# Nanobody replacements against a Bacillota TPR protein

A lone arginine stands among the glutamates, lysines and hydrophobic side chains of a largely helical site on the target, a tetratricopeptide TPR_1 repeat-containing protein from Bacillota.

Target sequence: MFSFLTKKKGKKDNESEIKEPVINEEQKNELYKQIKELEENLLISSAEDRIKSLNTLGDIFFQLQETDQAIQYYEKSIEENRTLGKAYTNLVKLYNIKRKEAAWAKDDEKLQHYLNKMDMLLKMTKDEIRGL

Starting nanobody (VHH): QWQLVESGGGLVQAGGSLRLSCTASGRPLSSYPTGWYRQTAGNEREWVAYILSGGTTKYADSVKGRFTISRDNAKNTVYLQMNSLKPEDTAVYYCAALDPLRGPISSGDAVGSWGQGTPVTVSS

Folding the sequences together gives this model.
């Protein structure tokens, strides 16, 4: 096990994924202030600036481990601009997190839901390539 | 579930003034961006003004300096004070609760909830 992976409360997970560092309360408060400003700016942003703000909001919620909110912002970003990029990569990671959670909870409906979302994301990638 | 009810519309001579009100039930308007839109016959609704939850305001170029948006939290009401009215201001005016995730304000995509509308007629 890598030393930084073993810092977290004596975890013994030999196959553990690298997790985001735990952020302190002051850091959380700063991130929530940024969220409020970005969300209000979404109303008035140009199409290009709106994509940047949606991606940044996705990143912040991902860092906060608020996966449902992160998914919402990345999905909206991709809906508004179908360019392949980091939003696609992060969305794949988030759908996998949700799929694993659904499998753990034995929630077959939610498992199928996120399998379908992955399939739709793959179809969008095909359409982007073909649209050239 | 909440409802938005507009009032204060009517007939006014050019150069006159009207004050529109939008009262909400169920949820505090102070927690949501709120906007005014207007619609002339055969056209899409156009954005007029908004007030953010923090109180920041913005106006469409066509109404700047003539219209003022404000909020009274105690009455759960947003106002649109319309001064120096022109015949071009004739429209049905709609109050809207805004959701930044849905889209930008200019297209109306940002609207999460609409009021019923209040007609305004400006005679020359």
């Amino acid at each position: 096990m890598f030393s930084f992976l073993t810092k977290k409360k004596g975890k013994k997970d030999n196959e553990s994924e690298i997790k985001e560092p735990v952020i302190n309360e002051e850091q959380k408060n700063e991130l929530y202030k940024q969220i409020k400003e970005l969300e209000e700016n979404l109303l008035i942003s140009s199409a290009e600036d709106r994509i940047k703000s949606l991606n940044t909001l996705g990143d912040i919620f991902f860092q906060l481990q608020e996966t449902d909110q992160a998914i919402q912002y990345y999905e909206k970003s991709i809906e508004e601009n179908r360019t392949l990029g980091k939003a696609y990569t992060n969305l794949v990671k988030l759908y996998n997190i949700k799929r694993k959670e659904a499998a753990w909870a034995k929630d077959d409906e939610k498992l199928q839901h996120y399998l379908n979302k992955m399939d739709m994301l793959l179809k969008m990638t095909k359409d982007e390539i073909r649209g050239l | 579930q909440w409802q938005l009810v507009e009032s204060g519309g009517g007939l006014v001579q050019a150069g006159g003034s009207l004050r529109l009100s939008c009262t909400a039930s169920g949820r505090p308007l102070s927690s949501y961006p709120t906007g005014w839109y207007r619609q002339t016959a055969g056209n899409e609704r156009e954005w007029v003004a908004y007030i953010l939850s923090g109180g920041t305001t913005k106006y469409a170029d066509s109404v700047k300096g003539r219209f003022t948006i404000s909020r009274d939290n105690a009455k759960n009401t947003v106002y649109l004070q319309m001064n120096s009215l022109k015949p071009e201001d004739t429209a049905v005016y709609y109050c809207a609760a805004l959701d930044p995730l849905r889209g930008p304000i200019s297209s109306g995509d940002a609207v999460g909830s609409w009021g019923q509308g209040t007609p305004v007629t400006v005679s020359s």

All interfaces here are computer models, and the effects on binding are predicted from them, not measured. Numbering is sequential along each chain and follows no antibody scheme. Each trial makes replacements in the reference, the best binder so far, and is compared with it.

## CDR3 and its companion loops

Trial 1 changes tyrosine 50 to tryptophan in CDR2 and isoleucine 105 to proline in CDR3. The starting design has no reliable placement on the target, so the old contacts are unknown. In this variant, the binder's predicted hold is weaker. Its placement is also uncertain, leaving no contacts to explain the result.

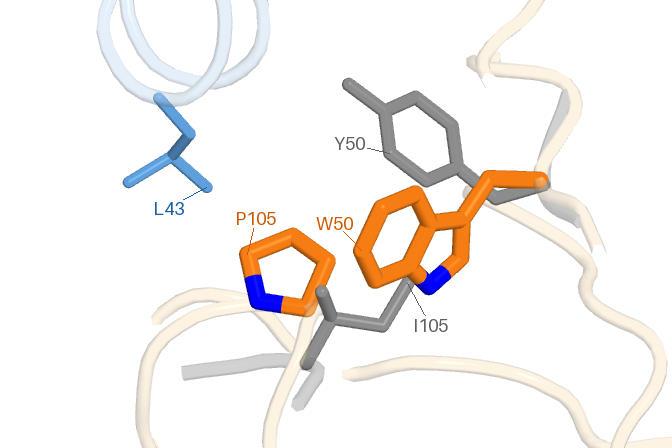
Isoleucine 105 to proline and tyrosine 50 to tryptophan near target Leu43, with the old binder laid onto the new pose, old side chains gray, new ones orange and target residues blue. These views use one predicted model apiece and draw its polar contacts as dashes; some don't hold up in repeat predictions, and the text doesn't count them.

Trial 2 changes proline 100 to phenylalanine and isoleucine 105 to serine, both CDR3 residues without known partners. The pair is likely a setback for binding. It trades a rigid residue for a bulky aromatic and a hydrophobic one for a small polar one, but the model is too uncertain to show which matters.

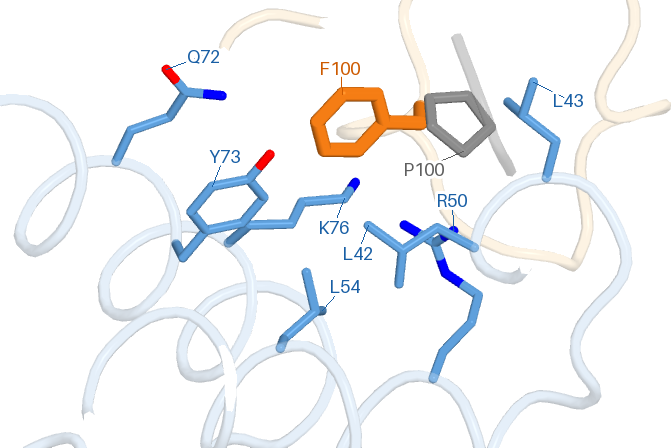
Proline 100 to phenylalanine near target Leu42, Arg50 and Tyr73, with the old binder laid onto the new pose.

Trial 3 changes leucine 98 to lysine and leucine 101 to valine in CDR3, again with the old contacts unknown. Due to these replacements, the modelled interaction is undermined. No dependable pose emerges to suggest why, and the starting design remains the reference.

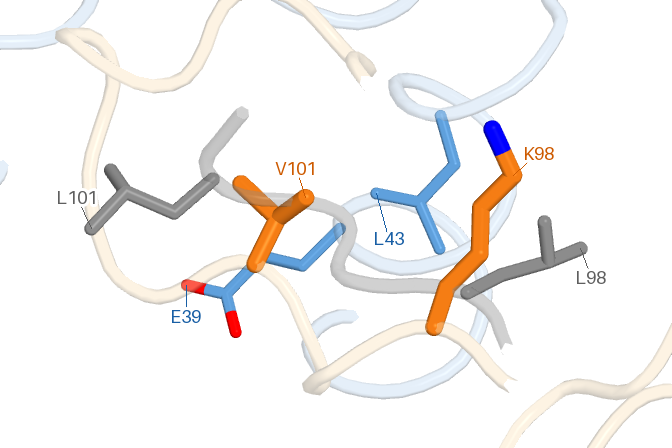
Leucine 101 to valine and leucine 98 to lysine near target Glu39 and Leu43, with the old binder laid onto the new pose.

Trial 4 changes proline 28 to threonine in CDR1 and isoleucine 105 to valine in CDR3, neither with established contacts. The predicted binding verdict: improved. The binder now has a defined pose, in which its Val105 rests on target Leu43 and the two backbones share a hydrogen bond. Binder Thr28 has no consistent partner. The smaller valine may let the backbones approach, though an indirect effect of CDR1 is also possible. Both replacements enter the reference.

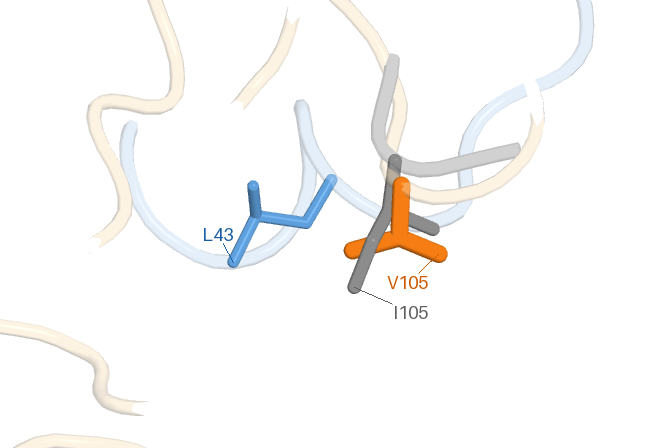
Isoleucine 105 to valine beside target Leu43.

## The surface from target Glu40 to Arg50

Trial 5 changes serine 53 to arginine in CDR2 and glycine 103 to tyrosine in CDR3. The serine hydrogen-bonds to target Glu40 through both backbone and side chain, while the glycine grazes target Leu43 and Arg50. The replacements are predicted to leave a much weaker binder, and it can no longer be placed reliably. Arginine could complement glutamate in charge, but either large side chain may lack room.

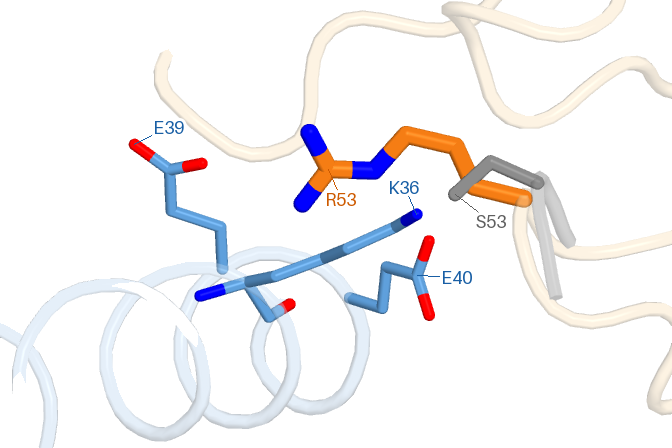
Serine 53 to arginine near target Lys36, Glu39 and Glu40, with the variant laid onto the earlier pose.

Trial 6 changes tyrosine 50 to aspartate and glycine 103 to tyrosine. The old tyrosine leans on target Ile44, and the glycine skims target Leu43 and Arg50. In this variant, the computed hold is far weaker, with no trustworthy pose. Aspartate may suit a hydrophobic contact near glutamates poorly. Binder Tyr103 is also suspect, being shared with trial 5, but is not tested alone. The reference stands.

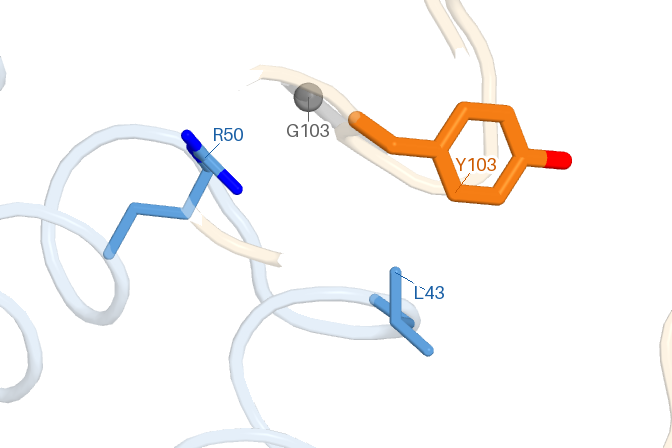
Glycine 103 to tyrosine beside target Leu43 and Arg50.

## The patch around target Tyr73

Trial 7 changes proline 33 to alanine in CDR1 and leucine 101 to isoleucine in CDR3. The proline lies against target Leu43. The leucine meets target Gln72, Tyr73 and Lys76, and its backbone hydrogen-bonds to target Arg50. The pair is likely an improvement, and both are carried forward. Binder Ile101 keeps the same partners, while Ala33 only brushes the target's Leu43, so the contacts alone do not explain the gain.

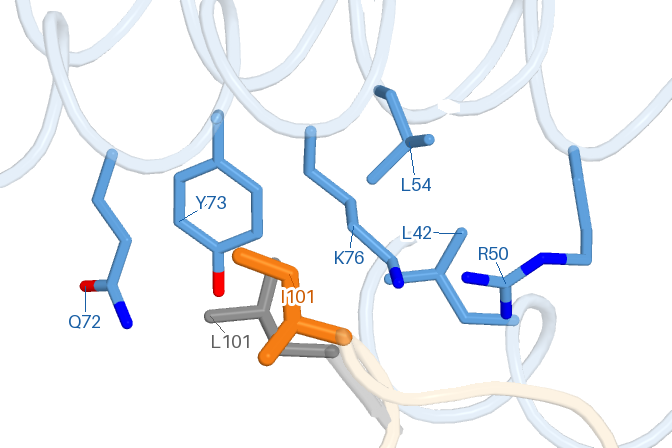
Leucine 101 to isoleucine among target Arg50, Gln72, Tyr73 and Lys76.

Trial 8 changes only isoleucine 101 to leucine, at the position bridging target Arg50, Gln72, Tyr73 and Lys76. Due to this reversal, the predicted interaction is undermined, so isoleucine stays. The partners are again unchanged. Isoleucine branches closer to the backbone, which may steady the loop or fit this patch more closely.

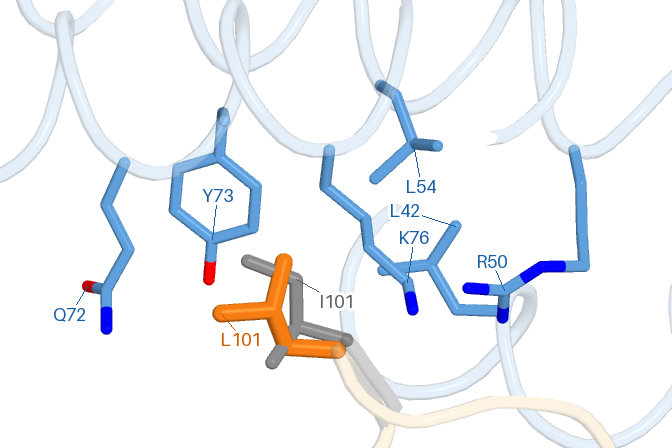
Isoleucine 101 to leucine among target Arg50, Gln72, Tyr73 and Lys76.

## CDR2 and the helix bearing target Glu40

Trial 9 changes leucine 52 to phenylalanine in CDR2, where the leucine touches only target Glu40. The computed binding verdict: improved. The ring spans target Lys36, Glu39, Glu40 and Leu43. Binder Tyr50 and Thr56 also come to rest on target Glu40, the tyrosine adding a hydrogen bond. The broad aromatic face probably covers the carbon stems of the charged side chains and seats CDR2 more closely. This variant becomes the reference.

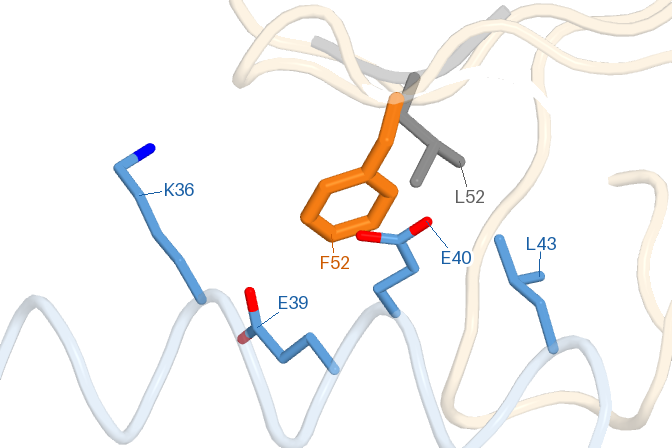
Leucine 52 to phenylalanine beside target Lys36, Glu39, Glu40 and Leu43.

Trial 10 changes phenylalanine 52 to histidine and isoleucine 101 to asparagine. The phenylalanine lies along the target helix from Lys36 to Leu43, and the isoleucine occupies the target's Tyr73 patch. The replacements are expected to leave a far weaker binder, and no clear pose remains. Both add polarity, which may weaken packing at either site.

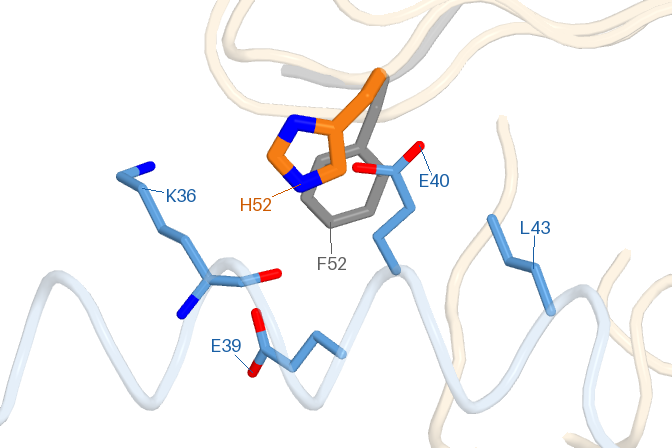
Phenylalanine 52 to histidine near target Lys36, Glu39, Glu40 and Leu43, with the variant laid onto the earlier pose.

Trial 11 changes tyrosine 50 to threonine and valine 105 to isoleucine. The tyrosine contacts target Glu40, Leu43 and Ile44, hydrogen-bonding to the first, and the valine engages target Leu43. In this variant, the modelled hold is weaker. Binder Ile105 keeps the valine's contacts, but Thr50 finds no lasting partner. Binder Phe52 loses target Glu39, while binder Lys58 picks up target Ile44. Threonine is probably too short to stand in for tyrosine, although the two replacements cannot be separated. Neither is kept.

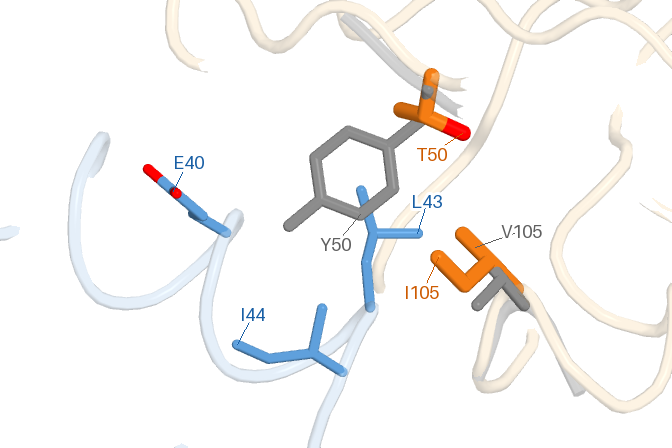
Tyrosine 50 to threonine and valine 105 to isoleucine near target Glu40, Leu43 and Ile44.

## The joint face of CDR2 and CDR3

Trial 12 changes isoleucine 101 to leucine, now with Phe52 in the binder. The isoleucine sits against target Gln72, Tyr73 and Lys76, its backbone bonded to target Arg50. The replacement is likely a major setback. Leucine keeps the packing but loses that hydrogen bond. In CDR2, binder Tyr50 parts from target Glu40 and Leu43, while binder Phe52 gains target Ile44. A small difference in shape in CDR3 thus seems to alter how both loops sit.

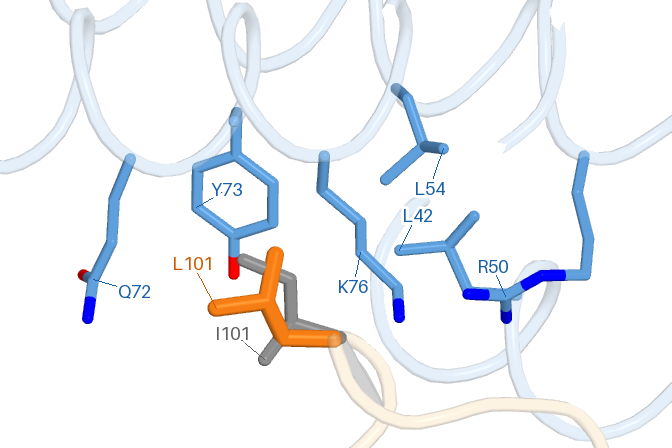
Isoleucine 101 to leucine near target Leu42, Arg50, Leu54 and Tyr73.

Trial 13 changes phenylalanine 52 to proline and isoleucine 101 to leucine, residues that cover the target's Glu40 helix and Tyr73 patch respectively. Due to this pair, the predicted interaction is severely undermined. The leucine retains the backbone bond to target Arg50 here, but the proline reaches only target Glu40, which binder Tyr50 and Thr56 no longer touch. Losing the aromatic ring plausibly adds to the cost of leucine.

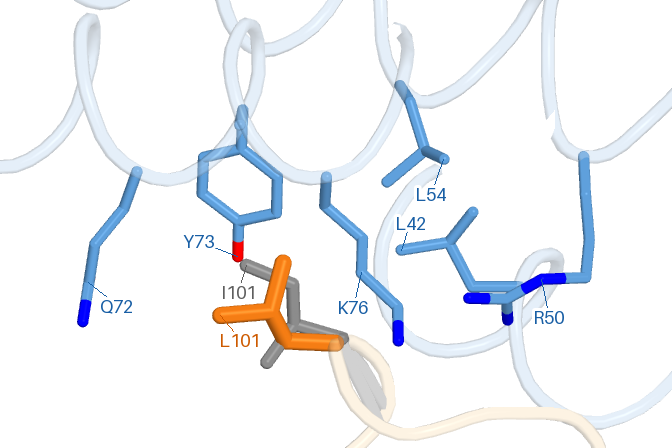
Isoleucine 101 to leucine facing target Arg50, Gln72, Tyr73 and Lys76.

Trial 14 changes tyrosine 50 to leucine and isoleucine 101 to valine. The tyrosine meets target Glu40, Leu43 and Ile44, and the isoleucine meets target Arg50 and the Tyr73 patch. The modelled binding verdict: greatly worsened. Binder Leu50 merely grazes target Ile44, and binder Val101 keeps its backbone bond but loses target Gln72. Binder Phe52 and Thr56 slip off target Glu39 and Glu40 respectively. Both new side chains may lack reach, and leucine has no hydroxyl to offer.

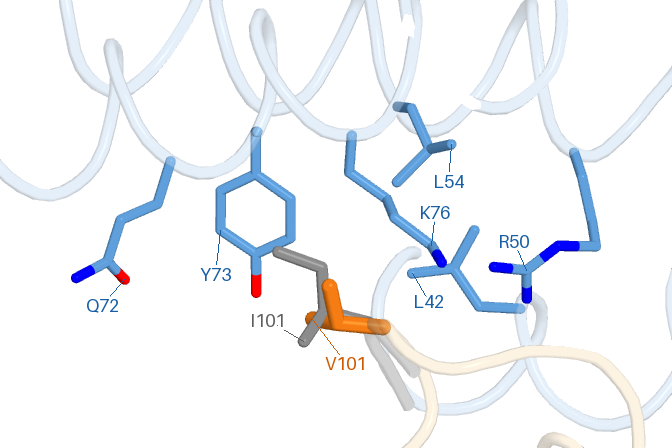
Isoleucine 101 to valine among target Arg50, Gln72, Tyr73 and Lys76.

Trial 15 changes isoleucine 101 to leucine and valine 105 to isoleucine. The first position engages target Arg50 and the Tyr73 patch, the second target Leu43. Restoring these starting residues is predicted to leave a much weaker binder. Its Ile105 preserves the valine's contacts, but its Leu101 loses the bond to target Arg50. Binder Tyr50 releases target Glu40, and binder Phe52 releases target Glu39. The resemblance to trial 12 suggests that leucine could account for much of this.

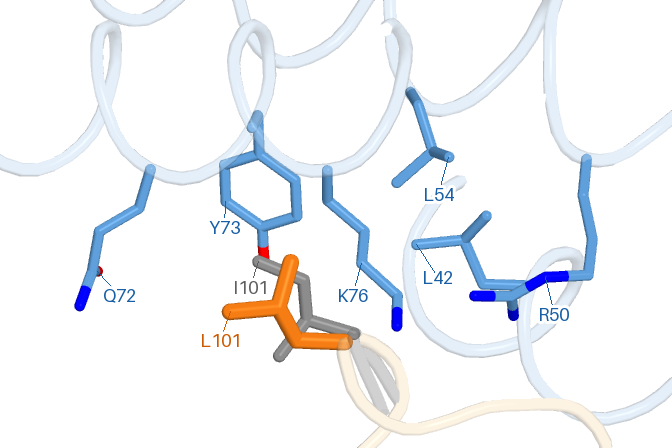
Isoleucine 101 to leucine beside target Arg50, Leu54, Tyr73 and Lys76.

Trial 16 changes phenylalanine 52 to lysine and proline 104 to leucine. The phenylalanine covers target Lys36, Glu39, Glu40 and Leu43, and the CDR3 proline rests on target Arg50. In this variant, the expected hold is far weaker, and the binder cannot be placed with confidence. Despite the nearby glutamates, lysine may be a poor substitute for a flat ring, and removing proline may loosen CDR3.

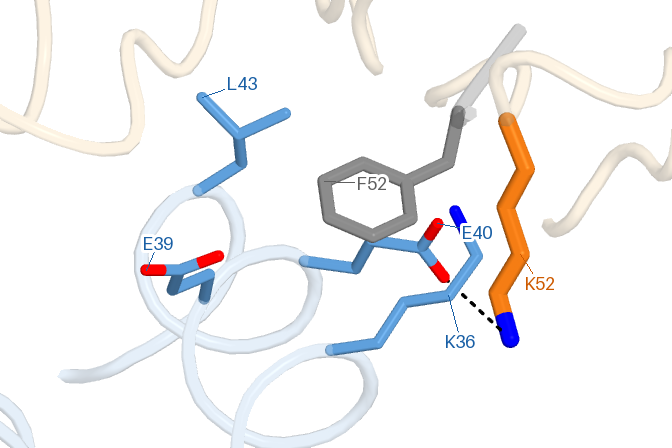
Phenylalanine 52 to lysine near target Lys36, Glu39, Glu40 and Leu43, with the variant laid onto the earlier pose.

## The whole interface

The best design is the reference from trial 9. It carries proline 28 to threonine, proline 33 to alanine, leucine 52 to phenylalanine, leucine 101 to isoleucine and isoleucine 105 to valine. It is predicted to bind far better than the starting design, with a confidently modelled interface.

Final sequence: QWQLVESGGGLVQAGGSLRLSCTASGRTLSSYATGWYRQTAGNEREWVAYIFSGGTTKYADSVKGRFTISRDNAKNTVYLQMNSLKPEDTAVYYCAALDPIRGPVSSGDAVGSWGQGTPVTVSS

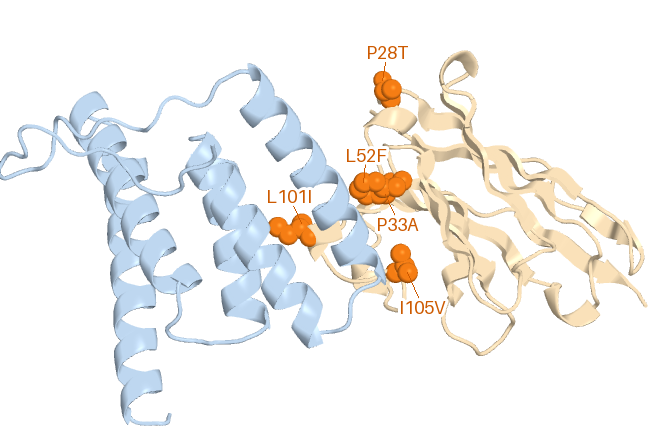
The final complex, with the target pale blue, the binder pale orange and the side chains that differ from the start as orange spheres.

The predictions favor a binder that surrounds target Leu43 with hydrophobic side chains and secures CDR3 through backbone hydrogen bonds. Binder Tyr50, Phe52, Leu98, Pro100 and Val105 all touch that leucine, and Val105 also bonds to its backbone. Target Arg50 bonds to the backbones of binder Pro100 and Ile101, with binder Pro104 lying against it.

The clearest preferences, each isolated by a single replacement, are for phenylalanine over leucine at binder position 52 and isoleucine over leucine at 101. Paired replacements give weaker support to valine at 105 and to tyrosine at 50, which offers both a ring and a hydrogen bond and joins binder Thr56 against target Glu40.

The predictions disfavor designs with shorter side chains at binder position 50, polar residues or proline at 52, leucine, valine or asparagine at 101, or bulkier residues at 103 and 104, though most of this evidence comes from pairs. Although the site is rich in charge, every variant that adds a charged residue is predicted to bind less well.